# Side-chain variants of a minibinder against AF_1993

A tyrosine flanked by a leucine and a glycine marks the strand at the centre of this site on AF_1993, an uncharacterized protein from Archaeoglobus fulgidus. All structures and binding outcomes here were computed by a predictive model, and none was measured experimentally.

Target sequence: NYYYEANYDKELVAYDEGVFNDRVHFTSELLGPGTYRIIAGGTGIVEDIEIIDRSGNVVAKHEDTTNLLYGSSNSFVVRVNYAPPNPGEEYEATIEIYRYVEK

Starting binder, 93 residues: SRVRIVIKITADSIEEAFRLLSEINRFALELARKLGIWFYYHIKIEDGRSEIEIWVEAEDPEVAEEFAKRLEQLAREIADQMGVKVEITIEVE

A model of the two together, with the target as the first chain:
């Protein structure tokens, strides 16, 4: 039987947090090929999670999740876009990115 | 112009989908590197079932099709070994 939990660990490769009152985004460093867990959180609205290739093109856009399992055979950048829950309202935004590594 | 193929693999739970993807990925990354193609994937939950969506992009349609066929075959073999029931569909865009 195959167990992911038995075969892989998670390594935190990016983390950021802040308090804002307007639209903001978090952009990761360039991430190498692999499988990642991307978790966007806080008290604001997570509008989308964008995957950006080395040339700056948005190659994927996920509008309906804040906890994304994403993998790629090539390098990419993660950008998460946040908005206040109400105009001008202060909110928290967080981003955690883990890379799955073989035990 | 680039060819994009979408492979959708549906499993009964996120745990099953994640295990299947883990095994598929052990071979898929190497195969993609050898064929000079790009693929990416995510898992989403719809109606309590988990779907792996894999996108394959290549300049050469024959290469993309070969990768997609090999990936489907691999997914079915692994699912059978795991005793996991899956639905697999392939769509050319």
């Amino acid at each position: 039987n195959y167990y992911y939990e038995a075969n892989y660990d998670k390594e935190l490769v990016a983390y950021d947090e802040g308090v804002f009152n307007d639209r903001v985004h978090f952009t990761s460093e360039l991430l190498g090929p692999g499988t990642y867990r991307i978790i966007a959180g806080g008290t604001g609205i997570v509008e989308d999670i964008e995957i950006i290739d080395r040339s700056g093109n948005v190659v994927a856009k996920h509008e309906d999740t804040t906890n994304l399992l994403y993998g790629s055979s090539n390098s990419f950048v993660v950008r998460v876009n946040y908005a206040p829950p109400n105009p001008g309202e202060e909110y928290e935004a967080t981003i955690e990115i883990y890379r799955y590594v073989e035990k | 112009s680039r060819v994009r193929i979408v492979i959708k693999i549906t499993a009964d739970s996120i745990e099953e989908a994640f295990r299947l993807l883990s095994e598929i990925n052990r071979f898929a990354l190497e195969l993609a590197r050898k064929l000079g193609i790009w693929f990416y994937y995510h898992i989403k939950i719809e109606d309590g079932r988990s779907e792996i969506e894999i996108w394959v992009e290549a300049e050469d349609p024959e290469v993309a099709e070969e990768f997609a066929k090999r990936l489907e075959q691999l997914a079915r073999e692994i699912a059978d070994q795991m005793g996991v029931k899956v639905e697999i569909t392939i769509e050319v865009e």

The binder's second strand paired with the target backbone at G71 and S73, beside that tyrosine, Y70. Its first helix met target Y3, Y4 and Y8. Each candidate was compared with the parent sequence, the best design at that point.

## E15R+R19W

E15R+R19W was predicted to be a worse binder. In the binder's first helix, E15 had made no steady contact, while R19 had rested against target Y3. The candidate could not be placed reliably on the target, so contacts did not explain the decline.

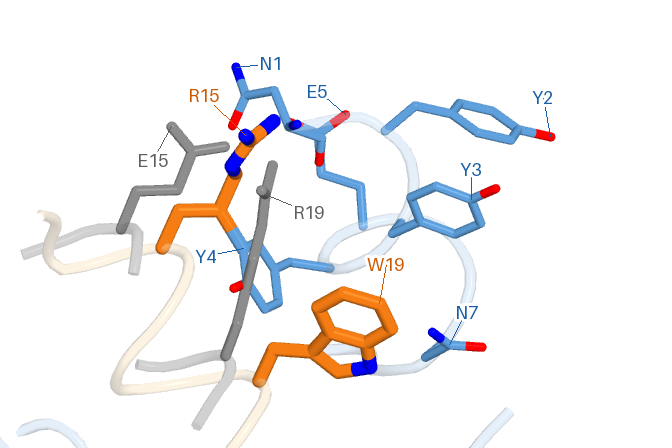
E15R+R19W near target N1, Y3, Y4 and N7, with old side chains gray, new ones orange and target residues blue. Here and below, any dashes link polar atoms that lie close in one sampled model; a bond that most other predictions lack is treated as absent in the text.

## N25L+S50F

For N25L+S50F, the computed verdict was a greatly improved binder. Helix residue N25 had hydrogen-bonded to target T35, whereas L25 had no steady partner. On the binder's third strand, F50 reached target Y3, where serine had made no lasting contact.

The binder shifted: its I14 met target Y3, and its F18 traded target L69 for N7 and Y8, while its R19 and S22 lost their contacts. Added nonpolar packing on the target's tyrosines may explain the gain, although neither mutation was tested alone. This candidate became the parent sequence.

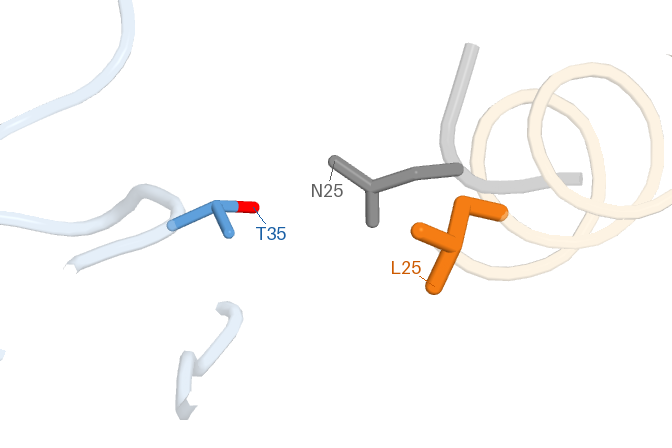
N25L beside target T35.

## F50Y

The predicted affinity of F50Y came out behind that of the parent sequence. Unlike phenylalanine, which lay against target Y3, tyrosine hydrogen-bonded to target N1 and leaned on Y4. Binder I14 also lost target Y3, although binder E15 and S22 gained contacts. The added hydroxyl may have drawn the ring out of a better packing arrangement, and F50 was retained.

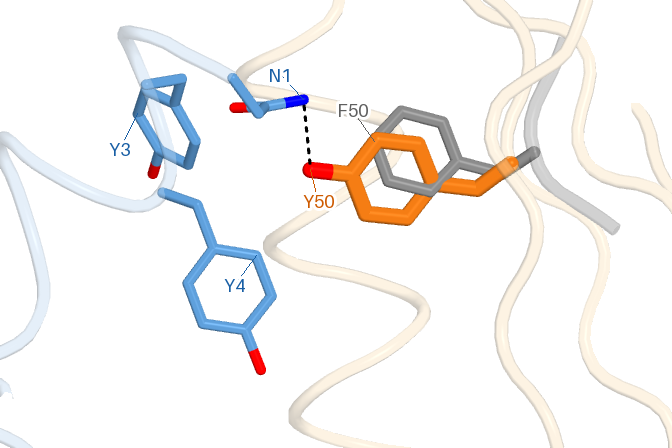
F50Y with target N1, Y3 and Y4.

## F39I

F39I was modelled as a better binder and was carried forward. This second-strand position kept its backbone hydrogen bonds to target S72 and S73 but gave up packing against S73, while binder Y40 gained a hydrogen bond to target N74 and lost contact with I51. The ring was apparently dispensable, and a smaller aliphatic side chain may suit the paired strand better.

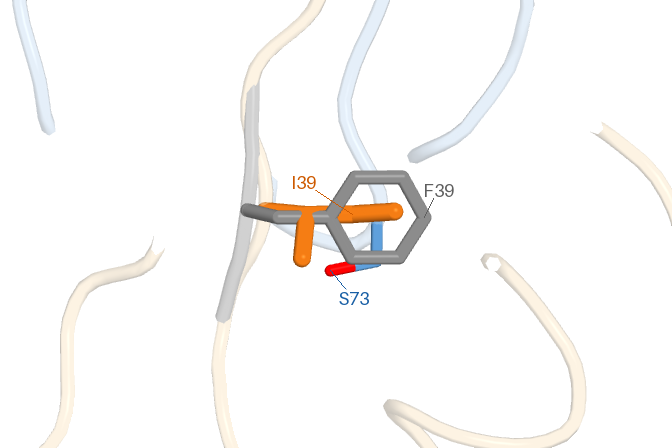
F39I beside target S73.

## W38M+I43Y

The prediction for W38M+I43Y was a severely impaired binder. Binder W38 had covered target S73 and N74, and binder I43 had met target L69 through both packing and backbone pairing. No dependable arrangement emerged for the candidate. Altering both ends of the strand pairing may have disrupted it, but the two effects could not be separated.

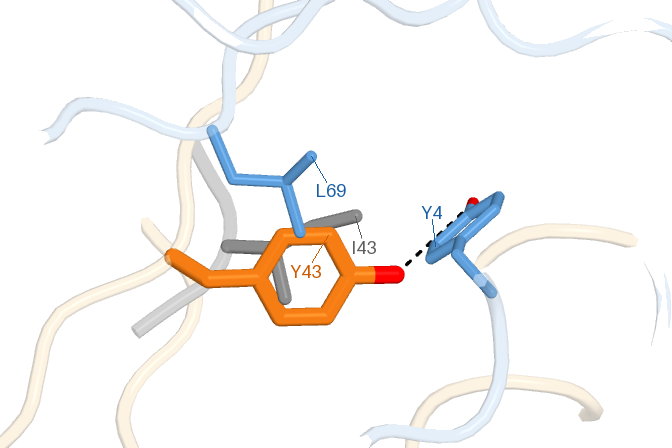
I43Y with target Y4 and L69.

## A32T+I37T

In modelled affinity, A32T+I37T fell far behind the parent sequence. Binder A32, in the first helix, had no steady contact, and loop residue I37 only grazed target S73, as did both threonines. Binder L29 and W38 lost their packing on that serine, and binder Y40 lost its bond to target N74. The effect was probably indirect, perhaps through polar groups unsettling the binder's own packing.

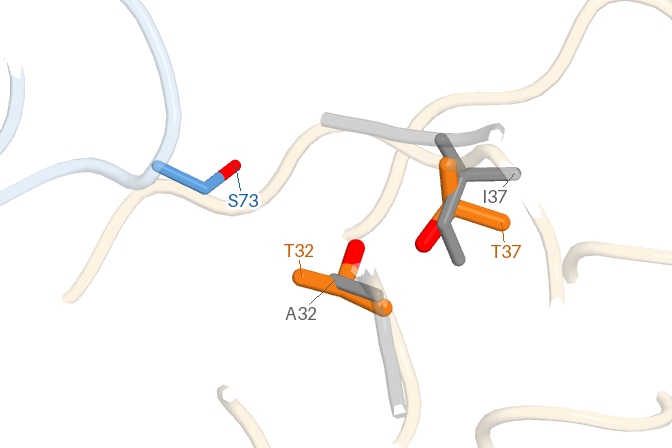
A32T+I37T near target S73.

## W38Q+I39Y

W38Q+I39Y was expected to bind much worse. In the parent sequence, W38 lay against target S73 and N74, and the backbone of I39 bonded to target S72 and S73. The candidate's placement was too uncertain to assign contacts. Losing the ring at 38, adding one at 39, or both could have been responsible.

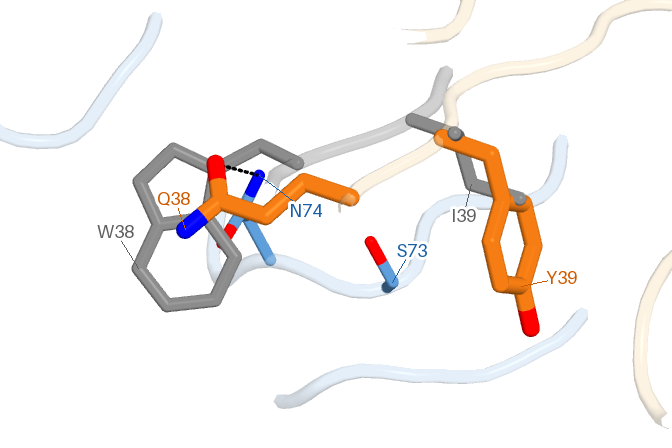
W38Q+I39Y with target S73 and N74.

## I14P+W38F

For I14P+W38F, the computed verdict was an improved binder, and it became the parent sequence. In the first helix, P14 touched target Y3 as isoleucine had. Binder F38 kept contact with target N74 but not S73, and binder I45 and F50 gained packing on target Y3. A closer fit around that tyrosine may have helped, though neither mutation could be credited alone.

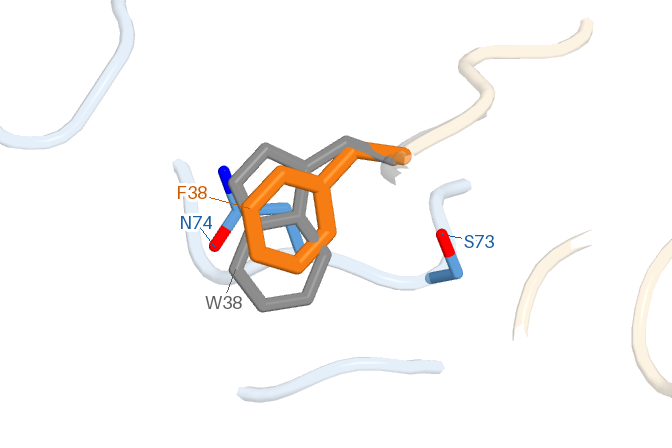
W38F with target S73 and N74.

## F18L+Y40T+H42V

The predicted affinity of F18L+Y40T+H42V trailed the parent sequence by a wide margin. In the binder's helix, L18 kept target Y3 and Y4 but lost N7. On its second strand, T40 lost target I51, V59 and N74, while V42 kept target L68 but lost H62 and Y70. The smaller side chains seemed unable to span the surface the rings had covered.

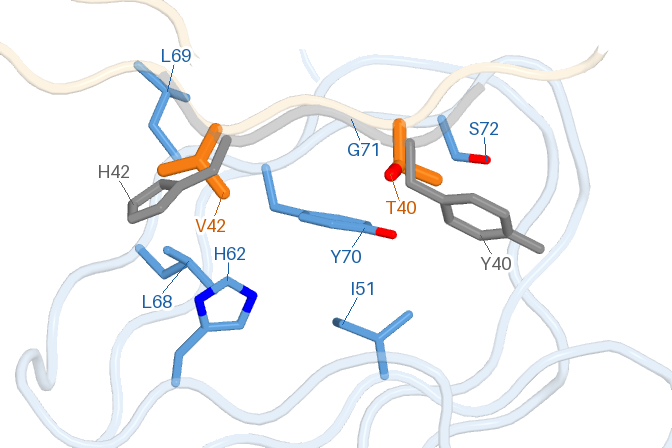
Y40T+H42V with target I51, H62, L68, Y70 and S72.

## L25W+Y40E+H42Q

L25W+Y40E+H42Q was modelled as a much worse binder. Binder L25 had only brushed target Y4 and T35, whereas binder Y40 and H42 had both pressed on target Y70 and nearby residues. No trustworthy complex was obtained, so crowding by tryptophan and the loss of two rings remained only possible explanations.

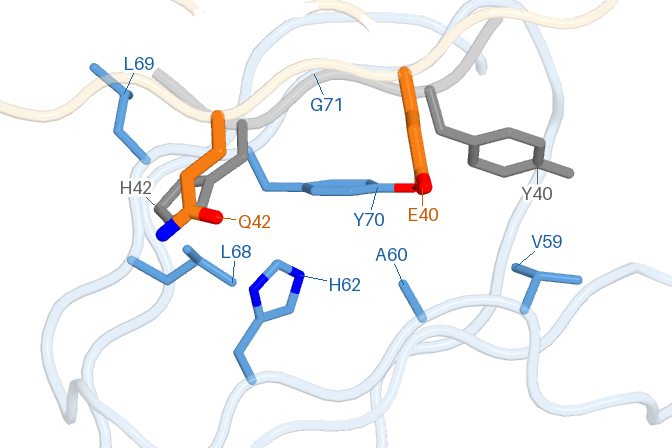
Y40E+H42Q with target V59, H62, L68 and Y70.

## I37D+H42W+I43N

The prediction for I37D+H42W+I43N was a strongly impaired binder. Binder I37 had skimmed target S73, binder H42 had contacted target H62, L68 and Y70, and binder I43 had lain against target Y4 and L69. The new contacts could not be modelled reliably. Replacing two isoleucines with polar residues may have cost hydrophobic packing, and tryptophan may have fitted poorly.

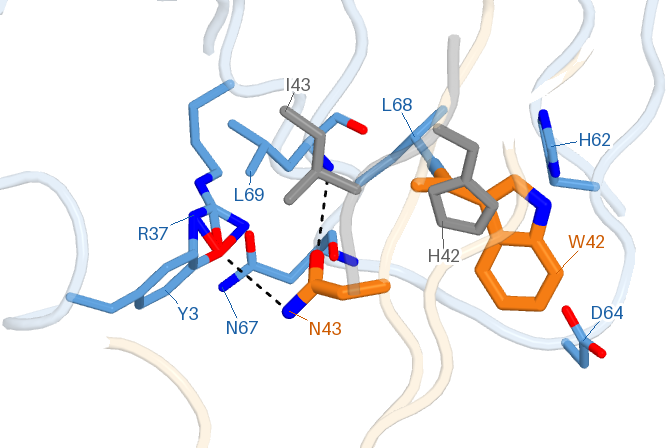
H42W+I43N with target H62, D64, L68 and L69.

## S22E+Y40R+H42R

In computed affinity, S22E+Y40R+H42R came out ahead and became the parent sequence. Helix residue E22 packed against and hydrogen-bonded to target Y8, where S22 had no steady contact. Binder R40 kept target V59 and Y70, adding a hydrogen bond to the latter, but lost I51, S72 and N74. Binder R42 left target Y70, kept L68 and hydrogen-bonded to H62.

Both R42 and binder K44 formed salt bridges with target D64. The long side chains plausibly preserved packing while their charged tips reached polar partners.

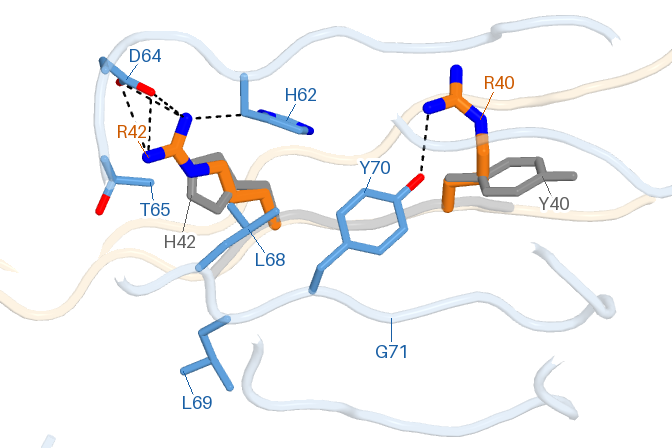
Y40R+H42R with target H62, D64, L68 and Y70.

## I39L

I39L was predicted to be a roughly neutral change. The backbone bonds to target S72 and S73 persisted, although binder L29 lost target S73 and binder Y41 lost its bond to target G34. A position acting mainly through its backbone could presumably accept either isomer. I39 was retained.

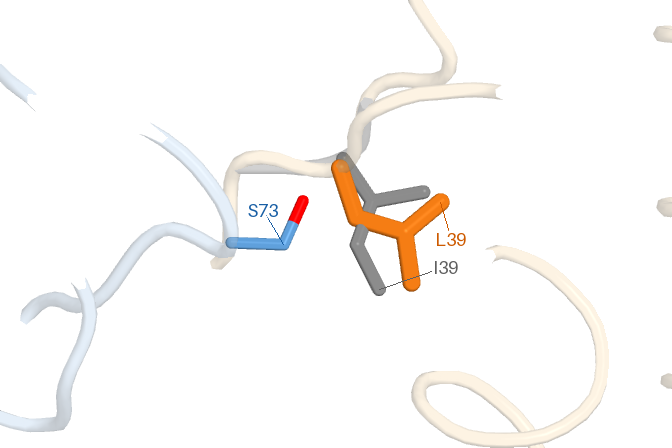
I39L beside target S73.

## R40F

For R40F, the modelled verdict was an approximately equivalent binder. Phenylalanine kept target V59 and Y70 and added I51 and S72, but lacked arginine's hydrogen bond. Elsewhere, binder E57 approached the like-charged target D53, and binder P14 and E22 lost packing. Gains and losses appeared to cancel, and R40 stayed.

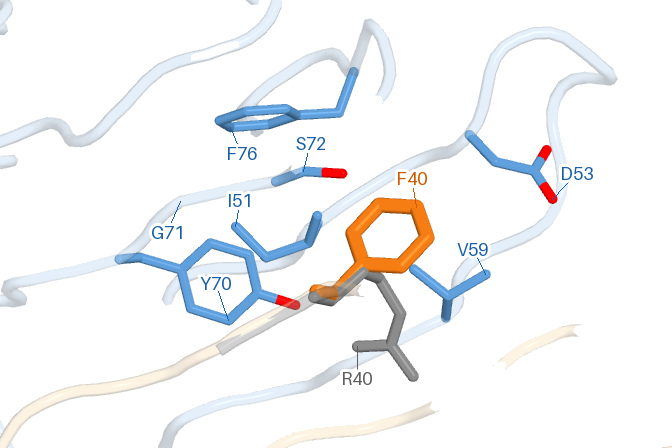
R40F with target I51, D53, V59, Y70 and S72.

## The best design and the target's preferences

The best design carried I14P+S22E+N25L+W38F+F39I+Y40R+H42R+S50F. Its interface was modelled with confidence, and it was predicted to bind far better than the starting binder.

Final sequence: SRVRIVIKITADSPEEAFRLLEEILRFALELARKLGIFIRYRIKIEDGRFEIEIWVEAEDPEVAEEFAKRLEQLAREIADQMGVKVEITIEVE

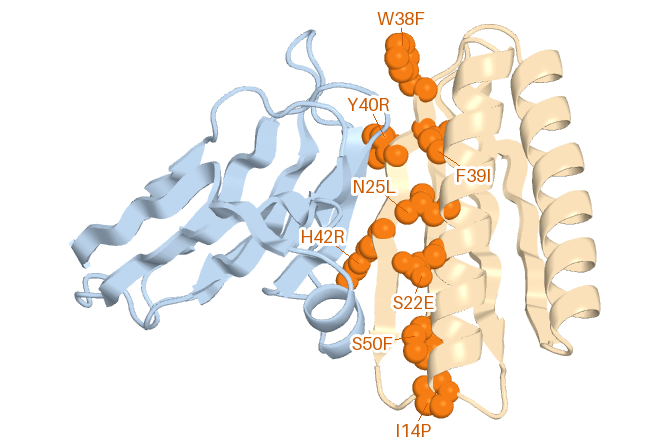
The final complex, with the target pale blue, the binder pale orange and side chains that differ from the start as orange spheres.

The predictions favored a binder strand paired through positions 39, 41 and 43 with target S73, G71 and L69. Along it, they favored an aromatic residue at 38, isoleucine or leucine at 39, and arginine or an aromatic ring at 40 to cover target V59 and Y70. Binder Y41, never varied, bonded to target G34 and T35, while positive side chains at 42 and 44 complemented target D64. Nonpolar binder residues at 14, 18, 43, 45 and 50 gathered around target Y3 and Y4, and glutamate at 22 engaged target Y8.

The predictions disfavored tyrosine at binder position 50. They also weighed against nonaromatic residues at 38, small or acidic ones at 40, polar ones at 32 and 37, and replacement of I43, although those warnings came only from combined mutations.